Student: Which surface of the target, a GAF domain protein from Frankiaceae, does this 91-residue minibinder cover?

The target is MTYDPGDVAAEIVLALRLRLDADRVTLRLDTPGMNFPCAAESTAPGVRAMTTDNSLDQRGAATAQWIMATRQVLVQPDLTAVDPAPPQPLMDVYGVRAQMLAPVVVADVVTGWLSAHSLRPRPWTEDDAATIKAAATVTAQRIDEVRAGPGYTRWLA

The starting binder is SAARRRRLWRRLERLFAEALRDSEDPEFASATPAAARARSRLIVAIISAQIDDASEGMPGDVIRYADRFIRSLRGEGYSEEVLRRLAGMIY

The two are predicted to dock like this:
Amino acid sequence: MTYDPGDVAAEIVLALRLRLDADRVTLRLDTPGMNFPCAAESTAPGVRAMTTDNSLDQRGAATAQWIMATRQVLVQPDLTAVDPAPPQPLMDVYGVRAQMLAPVVVADVVTGWLSAHSLRPRPWTEDDAATIKAAATVTAQRIDEVRAGPGYTRWLA
Amino acid sequence: SAARRRRLWRRLERLFAEALRDSEDPEFASATPAAARARSRLIVAIISAQIDDASEGMPGDVIRYADRFIRSLRGEGYSEEVLRRLAGMIY
Repeated sequence: MTYDPGDVAAEIVLALRLRLDADRVTLRLDTPGMNFPCAAESTAPGVRAMTTDNSLDQRGAATAQWIMATRQVLVQPDLTAVDPAPPQPLMDVYGVRAQMLAPVVVADVVTGWLSAHSLRPRPWTEDDAATIKAAATVTAQRIDEVRAGPGYTRWLA
Repeated sequence: SAARRRRLWRRLERLFAEALRDSEDPEFASATPAAARARSRLIVAIISAQIDDASEGMPGDVIRYADRFIRSLRGEGYSEEVLRRLAGMIY
């Protein structure tokens, strides 16, 4: 049976969304020549998907740069007045009013991040932040195990 | 949250049984939306439990439970090949 991190990316974002009771969860992974494309997305019923939207400057976003520099979970309970500021379309097109970003660190490199979104201001709790941090750790472990494990080449073949 | 964790474990047992039944019918396991949903639901439950364990500082308990449960199926007559396929669906 073929297995790689992409095989479970959809399950990771869905599990996280259900655990947080969030409106959207995305996983973005660094892909050469691209601007952190969305590898997986889970949306609550009625929430607009952003999977195919590559117009946002993810690599240039102040929020992405912040988590790359700090390697900490970014917690933003109300996007209307925050620093670092998110990309403008996040609020204007997708209606996001609160978010958390958690860096996915593999082999000491920020390989991507998980994002959790709420369409209303949300006072993310310490448990919420610990949950997305744990999900980023699980994501990093899955990527690392597949890349380094004895089955990685076998699963790709 | 001992009660929540126990509920997740029982859910995992049910989803393992469902996934095992589907994997023993190759056309069903790979060919139908129902089989695909059952497999996906099992993986989601496992990931959710791993997230829960990691957030509480007890990473890996879900993997150990899954491994022990899969090994116990050997006593029920399942071949090593079937058990390896089931494990591969999770890892």

Tutor: A mostly helical patch, which binder helix 2 lies across. Binder Ile43, Val44, Ile47 and Ile51 meet a largely nonpolar stretch that includes target Val8, Ile12, Ala15 and Ala135. Binder Ser40, Gln50 and Asp52 make polar bonds to target Glu11, Arg142 and Arg19, respectively. All the structures and binding effects we discuss are computed, not measured. Each mutant is compared with the parent, the best binder up to that point.

Student: Suppose Ser48→Tyr/Ser55→Tyr were present. Would this become a poorer binder?

Tutor: Yes, a far poorer one, by prediction. In helix 2, Ser48 grazes target Ala15 and Arg19, and Ser55 rests on target Ala130. The mutant cannot be placed reliably. Large rings may not fit there, though either edit could be responsible.

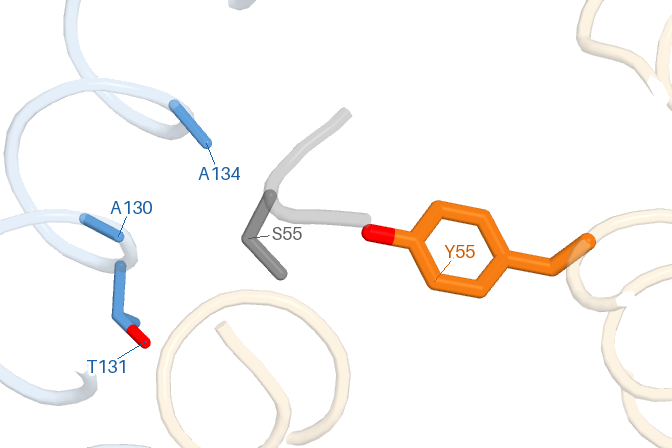
Ser55→Tyr laid onto the parent's pose near target Ala130, Thr131 and Ala134, with the old side chain gray, the new one orange and target residues blue. Throughout, dashed lines are the polar contacts of just the one model drawn; the description keeps to bonds found in a majority of the models.

Student: Would Ser40→Arg likely compromise the binder's hold?

Tutor: Unlikely; the hold would probably tighten. This helix 2 position trades a hydrogen bond to target Glu11 for a salt bridge, so a positive charge seems to suit that acidic neighbor. The mutant becomes the parent.

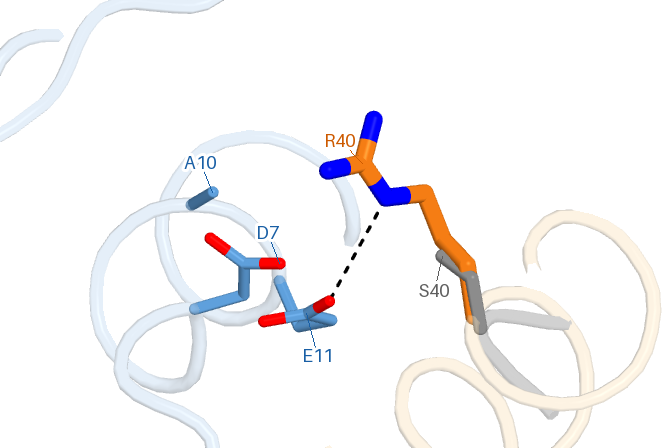
Ser40→Arg beside target Asp7, Ala10 and Glu11.

Student: Is binding lost with Asp52→Asn/Arg84→Thr/Ala87→Tyr?

Tutor: Yes, predicted binding declines. Neutral Asn52 still touches and hydrogen-bonds to target Arg19, but the salt bridge is gone. In helix 4, Arg84 loses its faint contact with target Tyr152 and Leu156, and position 87 no longer rests on Tyr152 and Trp155. The binder shifts, and although Arg40 settles against target Glu11, Gln50 leaves target Val138 and Ile70 leaves target Trp155. The blame can't be divided, and the parent stays.

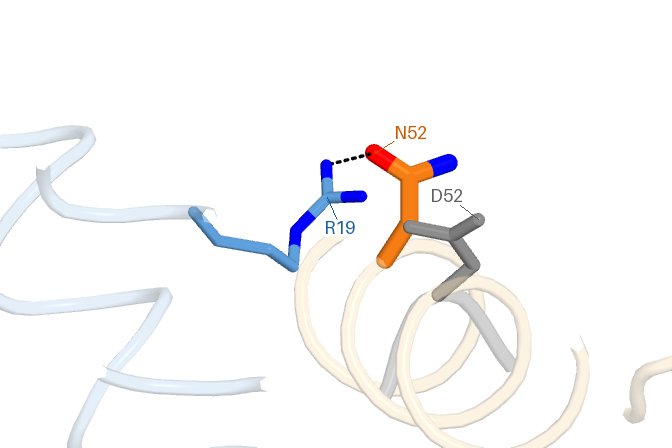
Asp52→Asn beside target Arg19.

Student: Suppose we had Val44→Leu/Asp67→Glu/Glu80→Ile. Would it be a poorer binder?

Tutor: Yes, much poorer in the prediction, with no dependable bound arrangement. In the parent, Val44 sits against target Glu11 and Ala15, Asp67 in helix 3 pairs with target Arg154, and Glu80 in helix 4 skims target Leu156. Leucine might crowd the first spot, or the longer glutamate might misplace the charge, but neither is tested alone.

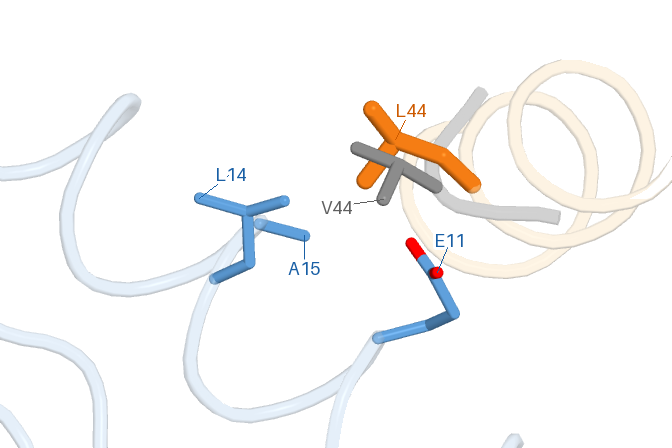
Val44→Leu near target Glu11, Leu14 and Ala15.

Student: Would Arg40→Phe/Ile47→Val/Asp67→Glu compromise the hold?

Tutor: Yes, likely severely, and the binder's position becomes uncertain. Phenylalanine cannot form the salt bridge to target Glu11, valine offers target Ile12 and Ala15 less nonpolar surface, and glutamate lengthens the partner of target Arg154. Any of these could contribute.

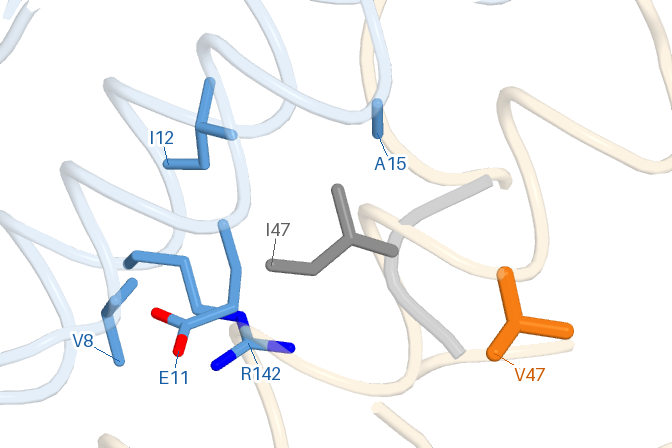
Ile47→Val laid onto the parent's pose among target Val8, Glu11, Ile12, Ala15 and Arg142.

Student: Is binding lost with Val44→Trp/Gly88→Phe/Tyr91→Val?

Tutor: Yes, it is predicted to fall sharply, and no convincing complex emerges. Bulky rings replace Val44, against target Glu11 and Ala15, and Gly88, which brushes target Arg142 from helix 4. Meanwhile the binder's terminal residue loses the ring that lies on target Gly151 and Trp155. Both crowding and lost contact are plausible.

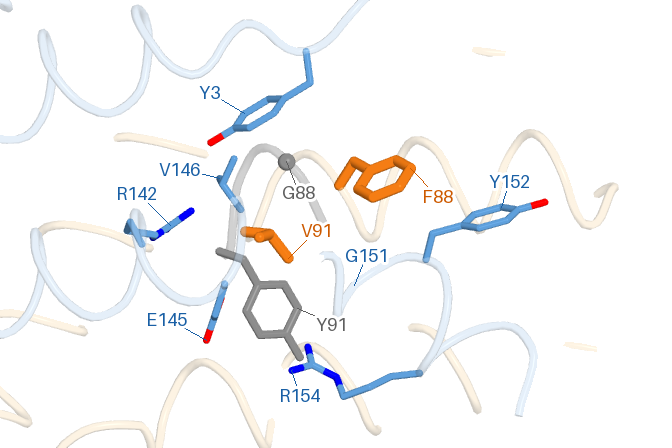
Tyr91→Val and Gly88→Phe near target Arg142, Gly151, Tyr152 and Arg154.

Student: Suppose Pro59→Leu/Tyr91→Phe were present. Would the binder be poorer?

Tutor: Yes, far poorer as modelled, with no trustworthy placement. Pro59 is in a loop and only grazes target Gln141. Tyr91 hydrogen-bonds to target Arg142 through its backbone and touches Gly151 and Trp155, and phenylalanine removes just its hydroxyl. These contacts don't account for so large a drop.

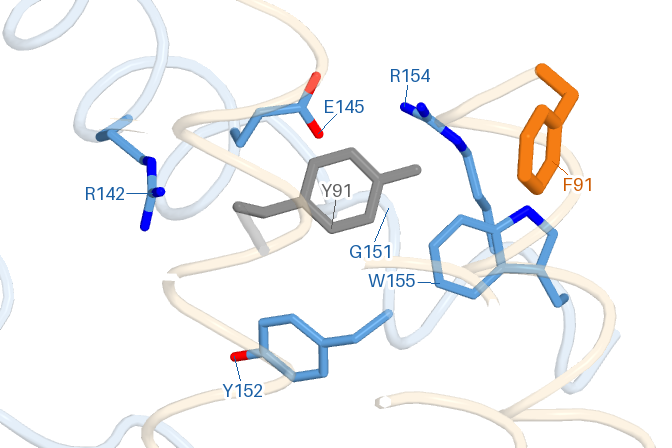
Tyr91→Phe laid onto the parent's pose near target Arg142, Gly151, Tyr152 and Trp155.

Student: Would Arg40→Tyr compromise the hold?

Tutor: Yes, likely by a great deal. A stiff, neutral ring replaces the flexible salt-bridge partner of target Glu11, and the mutant finds no clear way to sit. Lost charge can't be the whole story, since the starting serine is neutral too. The ring's bulk probably suits this spot poorly.

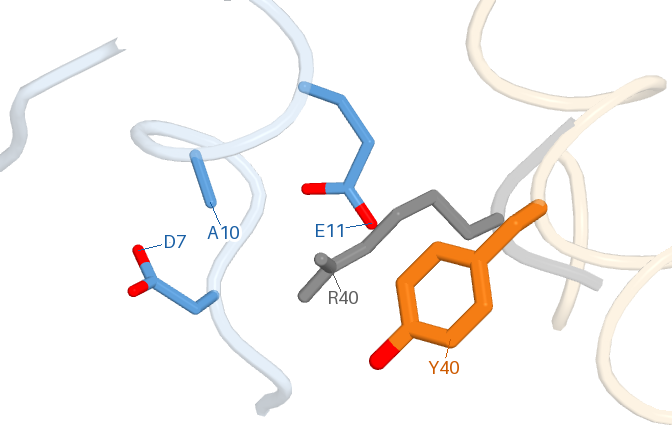
Arg40→Tyr beside target Asp7, Ala10 and Glu11.

Student: Is binding lost with Arg40→Lys/Arg71→Thr/Tyr91→Phe?

Tutor: No, predicted binding improves, and all three edits pass into the new parent. Lys40 lies against target Glu11 without the salt bridge. In helix 3, Arg71's contact with target Trp155 gives way to a hydrogen bond from Thr71 to target Arg154, though binder Arg74 now sits near that like charge. Phe91 loses the backbone bond to target Arg142 but touches Tyr152 as well as Gly151 and Trp155. No single edit can take the credit, but phenylalanine is evidently tolerated at 91.

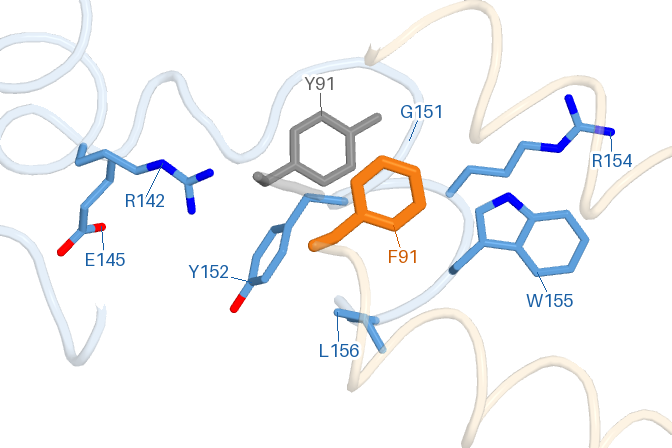
Tyr91→Phe near target Arg142, Gly151, Tyr152 and Trp155.

Student: Suppose Arg74→Lys/Arg84→Glu were added. Would that make a poorer binder?

Tutor: Yes, a much poorer one is expected. Arg74 leans on target Trp155 despite the nearby Arg154, and Arg84 hydrogen-bonds to Trp155's backbone. Neither replacement keeps a lasting contact, and glutamate cannot donate such a bond. Binder Asp67 and Ala87 also let go of Trp155, and Thr71 of Arg154, so this whole side seems to loosen.

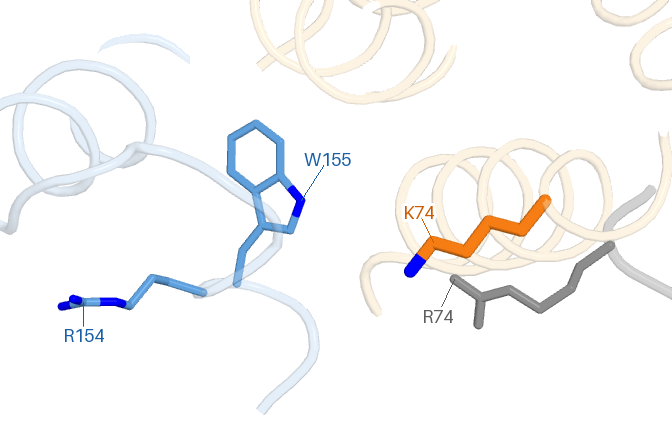
Arg74→Lys near target Arg154 and Trp155.

Student: Would Arg4→Met/Ser48→Glu/Ala87→Met compromise the hold?

Tutor: Yes, likely badly. Methionine at position 4, in helix 1, removes a like charge beside target Arg19, but also the contact with it. Glu48 only skims target Ala15, and Met87 gives up alanine's fit against target Trp155 and Leu156. The binder shifts, and Asp67, Ile70 and Thr71 lose contacts with target Trp155 or Arg154. Perhaps position 87 needs to stay small, though it isn't tested alone.

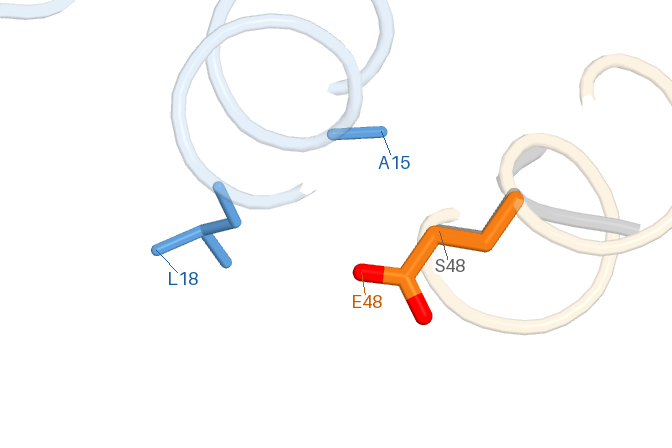
Ser48→Glu near target Ala15 and Leu18.

Student: Is binding lost with Arg39→His?

Tutor: Yes, computed binding drops steeply, leaving no reliable pose. Arg39, in helix 2, forms a salt bridge with target Asp7. Histidine is shorter and mostly neutral, so it probably cannot supply the reach or the charge.

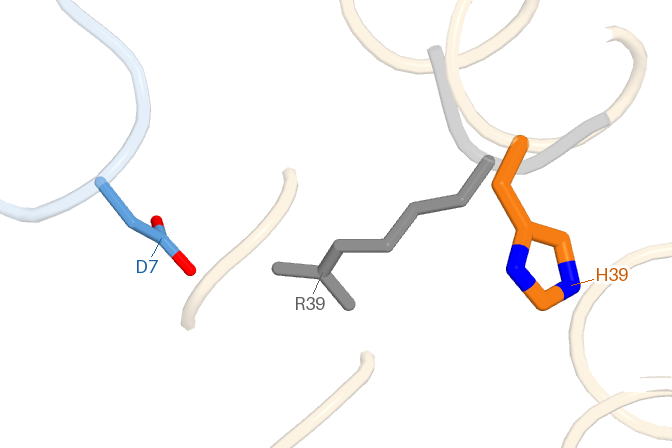
Arg39→His beside target Asp7.

Student: Suppose Lys40→His/Arg84→Gln were present. Would the binder be poorer?

Tutor: No, it is predicted to be better, and both edits carry forward. His40 keeps lysine's contact with target Glu11 and adds a hydrogen bond; its ring is smaller and more polar than tyrosine's, which may be why it fits. Gln84 rests on target Leu156 instead of bonding to Trp155's backbone. The gain comes even though binder Asp67 loses its bonds to target Arg154 and Trp155, and Thr71 its bond to Arg154. Either edit could be behind it.

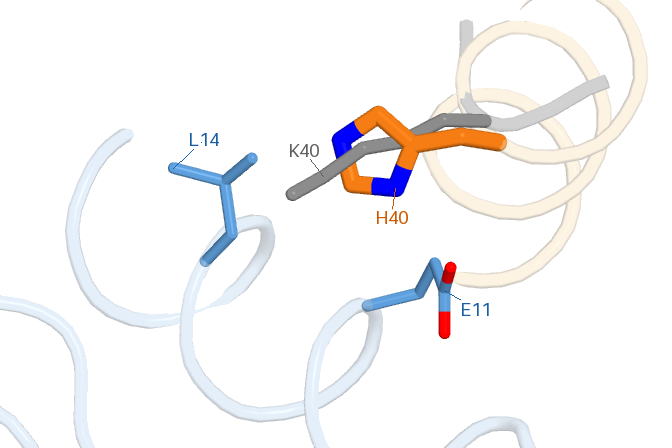
Lys40→His beside target Glu11 and Leu14.

Student: Would Pro59→Leu on its own compromise the hold?

Tutor: Yes, likely drastically, with no credible docking. Pro59 has no persistent contact with the target, so contacts don't explain it. Proline restricts the backbone and may shape the loop between helices 2 and 3. That would also fit the earlier result with Pro59→Leu/Tyr91→Phe.

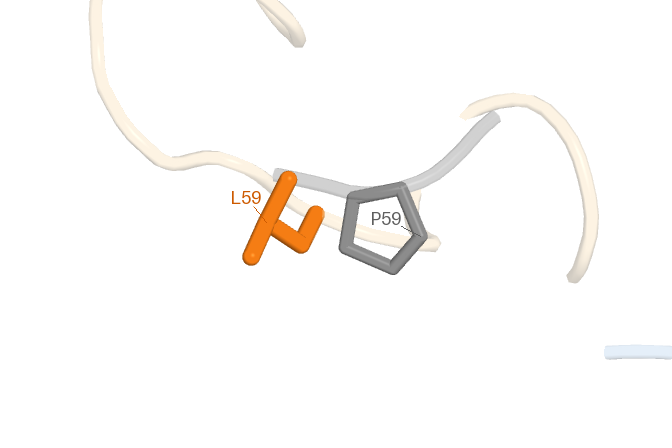
Pro59→Leu, with no target residue close enough to be drawn.

Student: Is binding lost with Asp67→Ser?

Tutor: Yes, predicted binding declines, so the parent stays. Asp67 only brushes target Trp155, whereas serine nestles against it and hydrogen-bonds to its backbone, and binder Ile70 gains contact with target Leu156. The contacts don't explain the decline: more of them need not mean a better design.

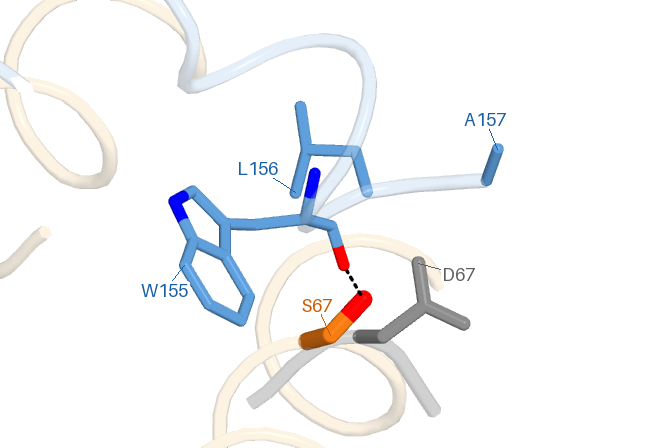
Asp67→Ser near target Trp155, Leu156 and Ala157.

Student: Suppose Gln50→Lys/Pro59→Leu were present. Would it be a poorer binder?

Tutor: Yes, far poorer by prediction, and it can't be positioned with any confidence. Gln50, in helix 2, touches target Val138 and hydrogen-bonds to Arg142, which might repel lysine. But Pro59→Leu is damaging by itself, so this says little about position 50.

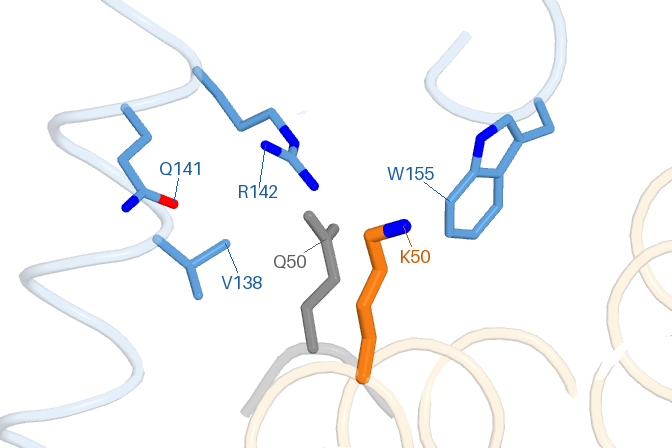
Gln50→Lys near target Val138, Gln141, Arg142 and Trp155.

Student: Which design comes out best overall?

Tutor: The one carrying Ser40→His/Arg71→Thr/Arg84→Gln/Tyr91→Phe. It is predicted to bind far better than the start, with a confidently modelled interface.

Its sequence is SAARRRRLWRRLERLFAEALRDSEDPEFASATPAAARARHRLIVAIISAQIDDASEGMPGDVIRYADRFITSLRGEGYSEEVLQRLAGMIF

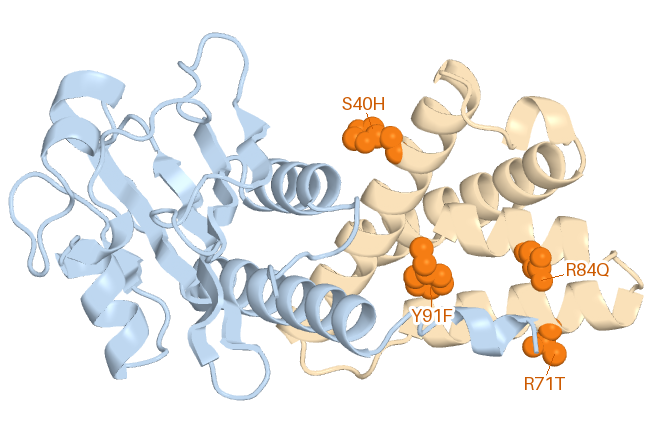
The whole final complex, with the target pale blue, the binder pale orange and side chains that differ from the start as orange spheres.

Student: So what does this target want from a binder?

Tutor: The predictions favor a nonpolar face on helix 2, with binder Ile43, Val44, Ile47, Ile51 and Ala54 covering target Val8, Ile12, Ala15, Ala134 and Ala135. Around it they favor polar partners: Arg39 for target Asp7, Gln50 for target Arg142, Asp52 for target Arg19, and at position 40 a histidine, lysine or arginine for target Glu11.

They also favor surrounding target Trp155, with binder Ile63, Ala66, Ile70 and Phe91 against it and Arg74 bonded to its backbone, while Gln84 meets target Leu156.

The clearest things to avoid, each predicted to hurt on its own, are histidine at binder position 39, tyrosine at 40, leucine in place of Pro59 and serine in place of Asp67. Larger side chains at 44, 48, 55, 87 and 88 also look unfavorable, though that evidence comes only from combined edits.